A minibinder for a transposase domain

A phenylalanine projects from a helix of the target, a Transposase Synechocystis PCC 6803 domain-containing protein, with a histidine about one turn away on either side. Nearby lie a tyrosine, an isoleucine, an arginine and the start of a basic tail. Together they form the site addressed here by a minibinder of 93 residues.

The target sequence is MGYSKDFKDKVIEIMTRDKMSVRKAAQHFNLCIQTIQNWKKSTRSKPISGRPMKISRDQILKDVEQYPDDYIRERADRFGVSTHAVFNALHAARISRKKRR

The starting binder is SEEERQRRVDPADIAEGRAFLDFMERLVRQAPGGEELKREELEAIREARRRFEELGRRGALIAEFLPQLDRFIYASLEFMERYERALEEAARQ

A model of the two together, with the target as the first chain:
């Protein structure tokens, strides 16, 4: 579900360079056809990291301390992960509210 | 970024919101116990789903969408806390 911007960019680059069909690209990269089609249609392709729960407690705590007012989407972008990965990290760190100003 | 926050939502923004709602719905439906809390969260998910699709349909500003997504995600974190507390209290009885 979540893939980095670098991976998405590389897949699209190779498909364009080698004139690969979506079906061939799906086989070559071991991805489903719908995923690649969504990438090609998107005007905003944000990378979503490929490994679940990679954000450590220290990483998320430091991020919240340094960027107390950032949206969860902005944190996800910074870590290269999905919003639900940030949700899981916040939950594991027992953070249920934004820090006050 | 400030420039990012001034643009209008596109289908990818809404799809990201939808993906979080789908994730939460699956998580809630699979959670054992806490039926009243789960019902409340499923209603909140349904309402958020309607709101996000409406924002996408009328091309709202990203500055309108992002706070609503963020608010829902933090509300879901509070749900998790309350749900776990309710399970702990029930288990102690």
């Amino acid at each position: 579900m979540g893939y980095s911007k670098d991976f998405k960019d590389k897949v699209i680059e190779i498909m364009t360079r080698d004139k690969m069909s979506v079906r061939k690209a799906a086989q070559h990269f071991n991805l489903c056809i719908q995923t690649i089609q969504n990438w090609k249609k998107s005007t905003r392709s944000k990378p979503i990291s490929g490994r679940p729960m990679k954000i450590s407690r220290d990483q998320i705590l430091k991020d919240v301390e340094q960027y107390p007012d950032d949206y969860i989407r902005e944190r996800a972008d910074r870590f290269g992960v999905s919003t639900h990965a940030v949700f899981n990290a916040l939950h594991a760190a027992r953070i249920s509210r934004k820090k006050r100003r | 970024s400030e420039e990012e926050r001034q643009r209008r939502v596109d289908p990818a923004d809404i799809a990201e919101g939808r993906a979080f709602l789908d994730f939460m719905e699956r998580l809630v439906r699979q959670a054992p116990g806490g039926e009243e809390l789960k019902r409340e969260e499923l209603e909140a998910i349904r309402e958020a789903r309607r709101r996000f699709e409406e924002l996408g349909r009328r091309g709202a500003l990203i500055a309108e969408f992002l706070p609503q997504l963020d608010r829902f995600i933090y509300a879901s974190l509070e749900f998790m806390e309350r749900y776990e507390r309710a399970l702990e209290e029930a288990a102690r009885q």

All structures and effects on binding are computed rather than measured, and they may be mistaken.

In the starting model, F20, F23 and M24 of the binder's second helix join I73, L77 and M80 of its fourth helix around that phenylalanine, target F87. Binder D13 and E16 form salt bridges with target R73, while binder Y74 lies along the tail. Each trial alters the template, the best design so far, and its edits carry forward only if the variant is a better predicted binder.

Trial 1 combines R to E at position 7 with Y to I at position 74. Binder R7 sits in a loop near the like charge of target R73, and Y74 rests against target I72, S96, R97 and K98. The result is a large predicted loss. No reliable arrangement of the complex emerges. A short, branched isoleucine may fail to span the surface that the tyrosine covers, although the charge reversal could also contribute.

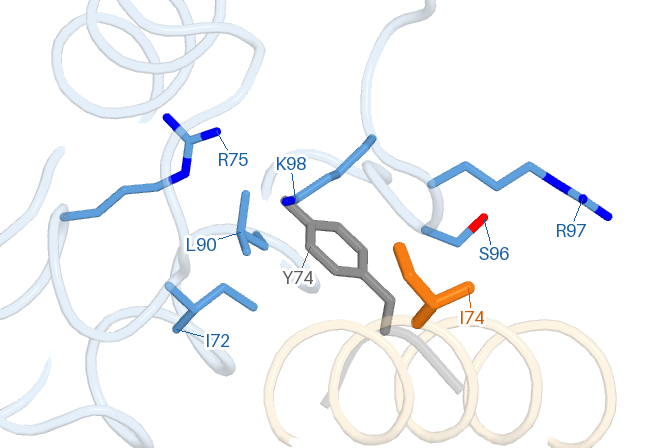
Y to I at position 74 is overlaid on the earlier pose near target I72, S96, R97 and K98, with the old side chain gray, the new one orange and target residues blue. Dashes in these pictures mark polar contacts in a single prediction; the description keeps to bonds found in a majority of the models.

Trial 2 makes R to W at position 7 and D to Y at position 13, replacing both a positive neighbor and an acidic partner of target R73. The calculation strongly disfavors the pair. The binder cannot be placed with confidence, so the lost salt bridge and the added aromatic bulk are only possible causes.

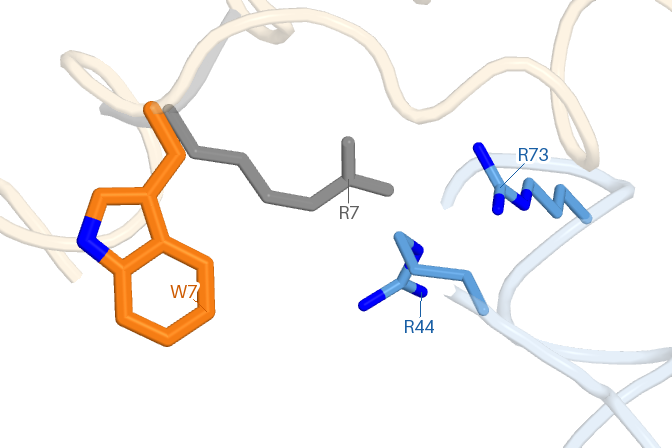
R to W at position 7 is overlaid on the earlier pose beside target R44 and R73.

Trial 3 is Q to E at position 6, a first-helix residue with no lasting hold on the target. Predicted binding is essentially unchanged. The glutamate also finds no partner, and elsewhere binder F20 loses target T83 and binder E78 loses target R97, which suggests that these contacts matter little.

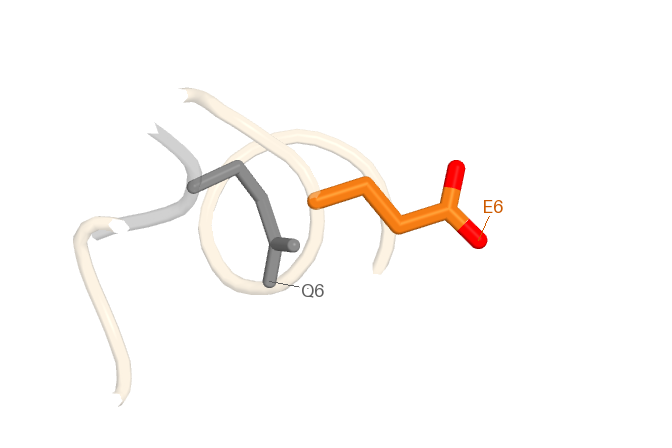
Q to E at position 6 appears with no target residue close by.

Trial 4 pairs I to M at position 73 with L to F at position 77. I73 touches target I72 and F87, and L77 nestles among target F87, L90, H91 and S96. These edits are predicted to destabilize the complex greatly. M73 adds target T83, F77 loses S96, and the binder shifts, drawing its F20 off target T83 and H84 and its M24 off F87. The likely cause is that the new side chains crowd a closely fitted center.

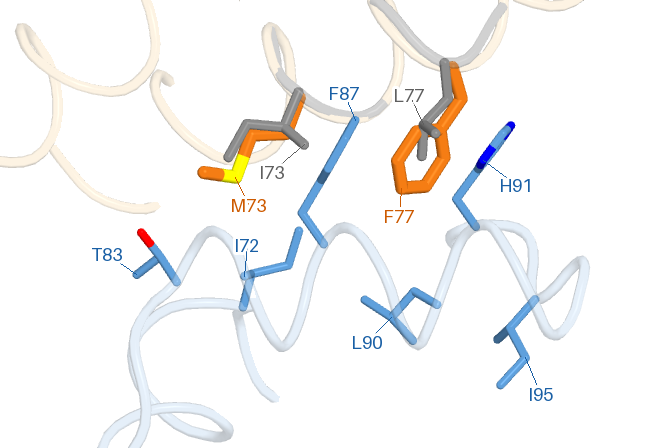
L to F at position 77 and I to M at position 73 are shown among target I72, T83, F87, L90 and H91.

Trial 5 changes E to V at position 78, where the fourth helix forms a salt bridge with target R97. The edit is predicted to improve binding, and V78 enters the template. The valine only grazes target S96, but binder S76 now meets target F87. The benefit may come from the helix settling against the phenylalanine more than from any contact of the valine itself.

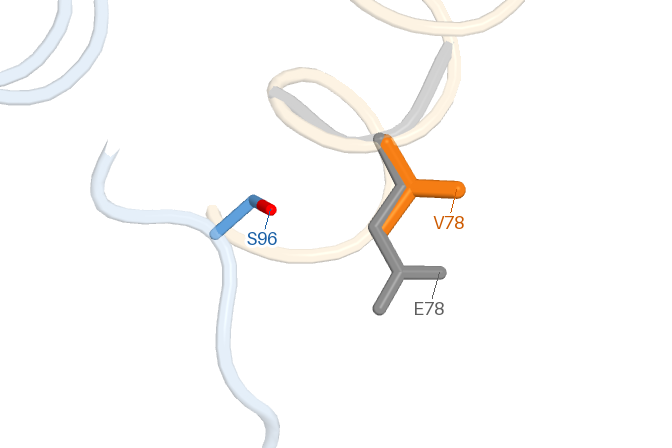
E to V at position 78 is shown beside target S96.

Trial 6 introduces F to Y at position 20 and P to Y at position 32. F20 lies against target H84 and F87, whereas the loop residue P32 has no regular target partner. The variant is a much poorer predicted binder. Its placement is uncertain. Burying a hydroxyl could be costly, as could removing a proline that restrains the loop.

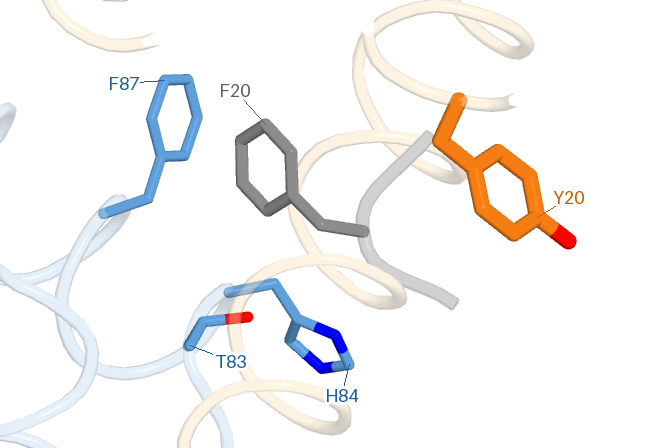
F to Y at position 20 is overlaid on the earlier pose with target T83, H84 and F87.

Trial 7 joins I to M at position 73 with Y to Q at position 74. Both original residues touch target I72, with I73 also reaching F87 and Y74 reaching S96 and R97. A predicted loss follows. The binder shifts, M73 trades target F87 for T83, and Q74 hydrogen-bonds to the backbone of target R97. That bond probably cannot repay the packing given up.

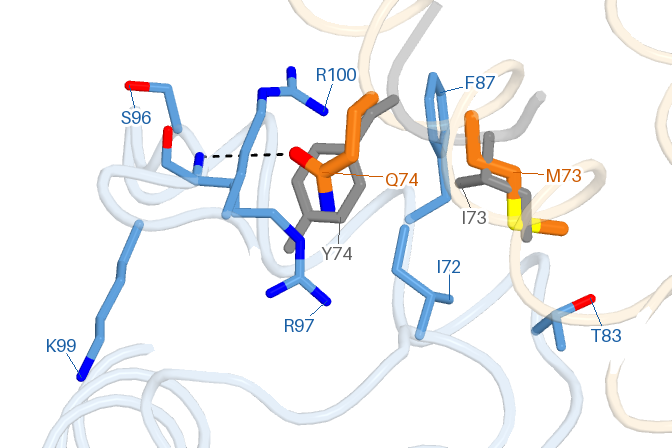
Y to Q at position 74 and I to M at position 73 appear with target I72, T83, F87, S96 and R97.

Trial 8 makes A to G at position 60, a loop residue without stable target contact, and P to E at position 67, where the fourth helix leans on target Y71. The pair is predicted to impair binding severely. No dependable pose is available to explain why. Glycine may loosen the loop, but the effects of the two edits are not separated here.

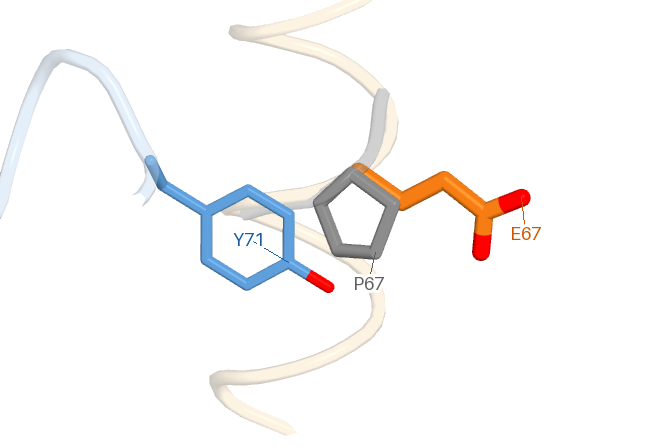
P to E at position 67 is overlaid on the earlier pose next to target Y71.

Trial 9 couples F to Y at position 23 with M to E at position 80. F23 covers target H84 and F87, and M80 covers F87 and H91. The predicted loss is large. The model finds no clear way to seat the binder. Both edits bring polar groups toward target F87, and a carboxylate would be especially costly to strip of water there.

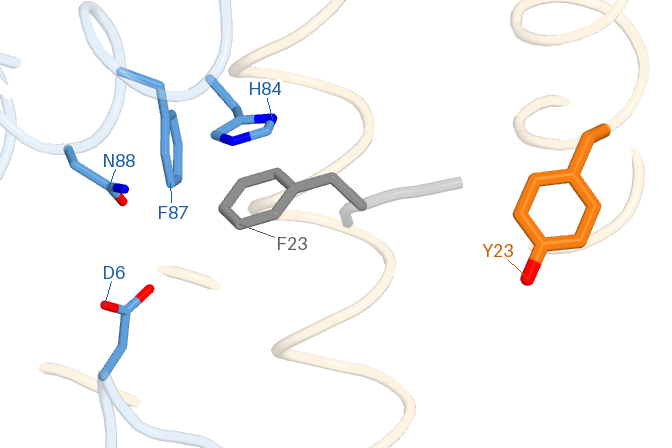
F to Y at position 23 is overlaid on the earlier pose with target D6, H84, F87 and N88.

Trial 10 makes D to N at position 13, neutralizing a partner of target R73, and Y to R at position 83, a fourth-helix site with no persistent target contact. This variant is strongly disfavored by the calculation. The binder takes a different pose, with N13 hydrogen-bonded to target D6 and R83 unengaged. Both edits make the binder more positive, which plausibly suits this basic site poorly.

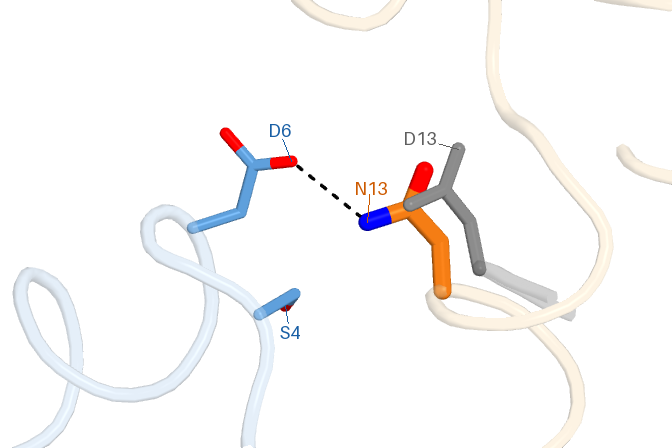
D to N at position 13 is shown in the new pose near target S4 and D6.

Trial 11 alters the far end of the fourth helix, with E to Q at position 84 and L to H at position 87. Binder E84 hydrogen-bonds to target H91, while binder L87 has no fixed partner. The edits are predicted to destabilize the complex. Neither new residue holds on to the target, suggesting that a neutral amide engages H91 less well than a carboxylate does.

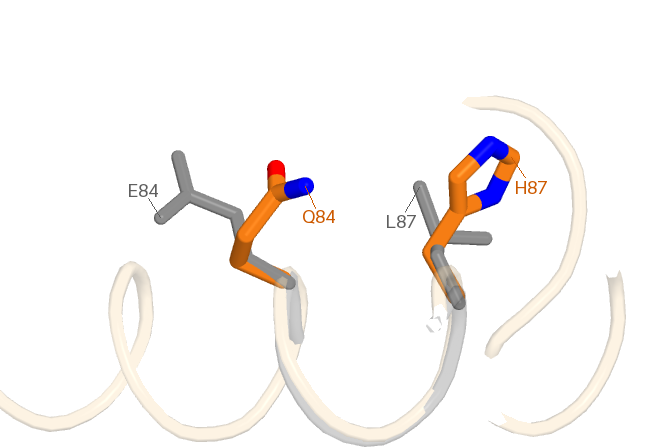
E to Q at position 84 and L to H at position 87 appear without nearby target residues.

Trial 12 is D to V at position 70. This fourth-helix aspartate rests on target Y71 and hydrogen-bonds to the backbone of target I72. On its own, the edit yields a far poorer predicted binder. The complex has no well-defined geometry. A valine side chain cannot accept a hydrogen bond, so the link to the target backbone is likely an anchor.

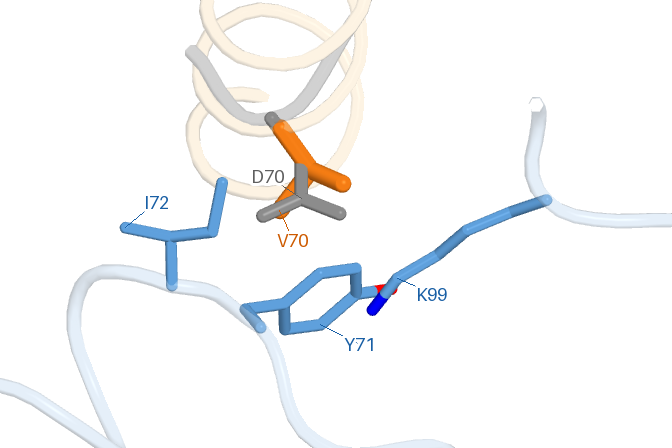
D to V at position 70 is overlaid on the earlier pose with target Y71, I72 and K99.

Trial 13 brings together F to W at position 23 and P to E at position 67. F23 touches target H84 and F87, and P67 touches target Y71. The calculation favors the variant, and both edits join the template. W23 keeps the old contacts and extends to target N88, while E67 stays against Y71. Binder D70 gains packing with target I72, although binder I73 leaves F87 and E16 leaves T83. The broader indole may cover the target helix better, but the credit cannot be divided. Since E67 is tolerated here, suspicion in trial 8 falls more on the glycine.

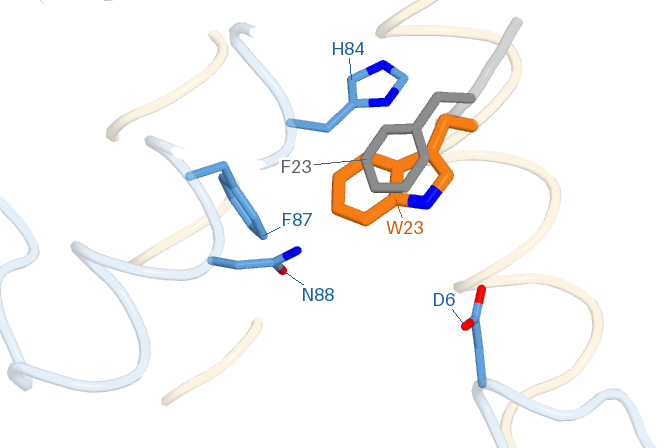
F to W at position 23 is shown with target D6, H84, F87 and N88.

Trial 14 makes L to N at position 27 in the second helix and P to W at position 32 in the following loop. Neither original residue consistently meets the target. The pair is predicted to impair binding. The new residues also stay out of contact, so the interface offers no explanation, and the cost may lie in the binder's own fold.

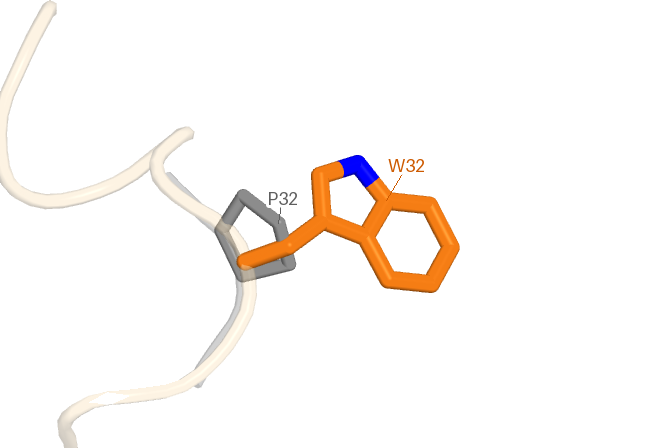
P to W at position 32 appears with no target residue in range.

Trial 15 is R to E at position 5. In the template, this first-helix arginine lies on target Y71 and forms salt bridges with the target's D70 and E74. A large predicted loss results. The binder's position becomes indeterminate, probably because an attraction to this acidic patch turns into repulsion.

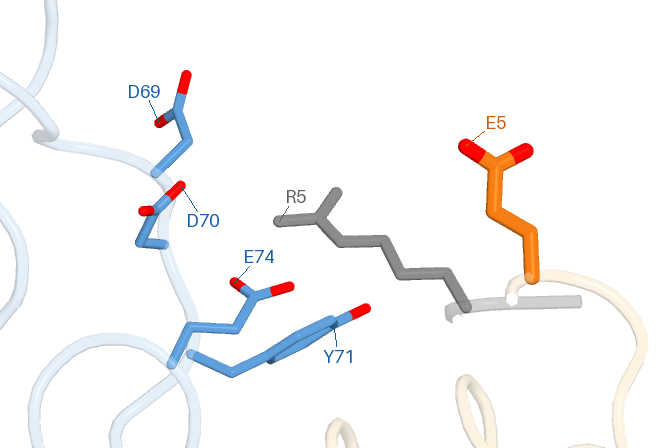
R to E at position 5 is overlaid on the earlier pose with target D69, D70, Y71 and E74.

Trial 16 combines D to N at position 10, in a loop, with G to A at position 17, in the second helix. Neither site has a regular target partner. The edits are predicted to destabilize the complex severely. There is no trustworthy pose, and contacts do not account for the result. The binder's fold may need the aspartate or lack room for an extra methyl group.

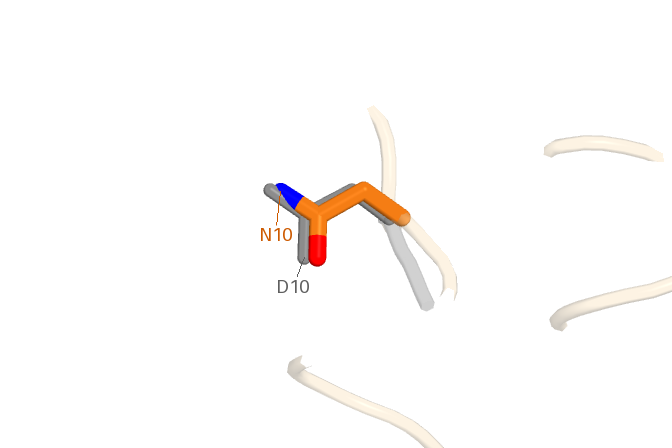
D to N at position 10 is overlaid on the earlier pose, with no target residue close enough to draw.

Trial 17 makes L to Y at position 87 and E to L at position 88, both unengaged sites late in the fourth helix. Predicted binding stays about level, and the template is retained. Binder Y87 meets target H28, F29 and N30 through packing and hydrogen bonds, and L88 touches H28. Binder W23 and L27 reach target D6 and F7, respectively, while binder E84 loses a salt bridge with target R94. The added contacts may be too peripheral to help, or may merely offset that loss.

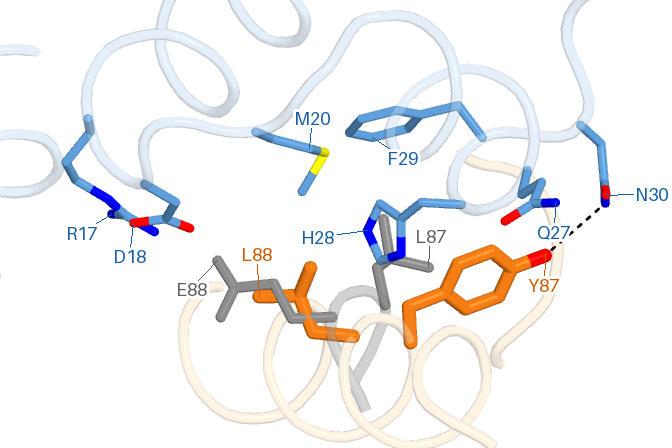
L to Y at position 87 and E to L at position 88 are shown near target H28, F29 and N30.

Trial 18 pairs Q to E at position 30 with L to D at position 66. Q30, in the second helix, makes no sustained target contact, and L66, in the fourth, lies against target Y71 and R73. The outcome is a predicted gain, and both edits pass into the template. D66 preserves the packing and adds a salt bridge with target R73, despite the nearby negative charge of target E74. Binder D13 and E16 give up their bridges to R73, and E16 hydrogen-bonds to the side chain and backbone of target T83. Because E30 remains unengaged, this exchange of partners is the likelier cause, though it is not isolated.

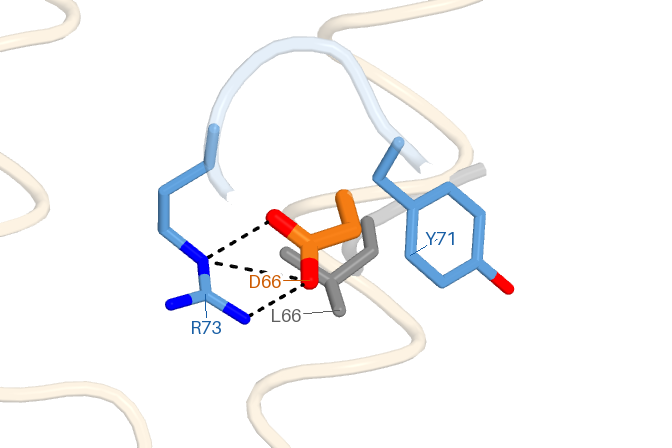
L to D at position 66 is shown with target Y71 and R73.

Trial 19 is M to L at position 80, where the methionine touches target F87 and H91. The calculation is about indifferent, so the template keeps M80. Leucine makes the same contacts, which implies that either nonpolar side chain can serve.

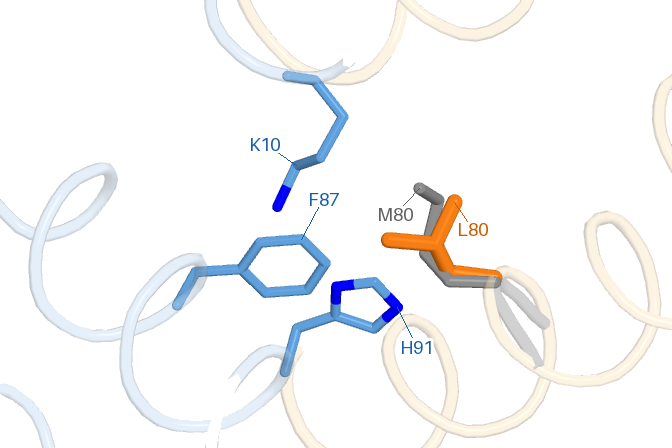
M to L at position 80 is shown with target K10, F87 and H91.

The best design overall comes from trial 18 and is a far better predicted binder than the start, with a confidently modelled interface. It carries F to W at position 23, Q to E at position 30, L to D at position 66, P to E at position 67 and E to V at position 78.

Its sequence is SEEERQRRVDPADIAEGRAFLDWMERLVREAPGGEELKREELEAIREARRRFEELGRRGALIAEFDEQLDRFIYASLVFMERYERALEEAARQ

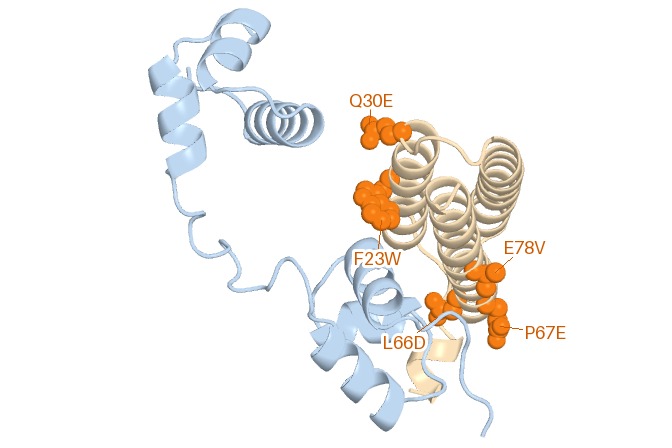
The whole final complex is shown with the target pale blue, the binder pale orange and the side chains that differ from the start as orange spheres.

The predictions favor a binder that surrounds target F87 and its neighbors with closely fitted, largely nonpolar side chains: aromatic F20 and W23, aliphatic M24, I73 and L77, and methionine or leucine at position 80. They also favor keeping the aromatic Y74 between target I72 and the tail, and prefer valine to glutamate at position 78.

Around this center, the favored designs match polar groups locally. Binder D70 holds the backbone of target I72, an aspartate at position 66 meets target R73, and glutamates at positions 16, 67, 81 and 84 hydrogen-bond to target T83, Y71, S96 and H91, respectively.

The clearest things to avoid, each from a single edit, are valine at position 70 and glutamate at position 5, even though R5 has no persistent contact in the final model. Paired edits argue more tentatively against new polar groups facing target F87, reshaping positions 73 and 77, and disturbing residues that may support the binder's fold. Additional contacts at the rim do not by themselves bring a predicted gain.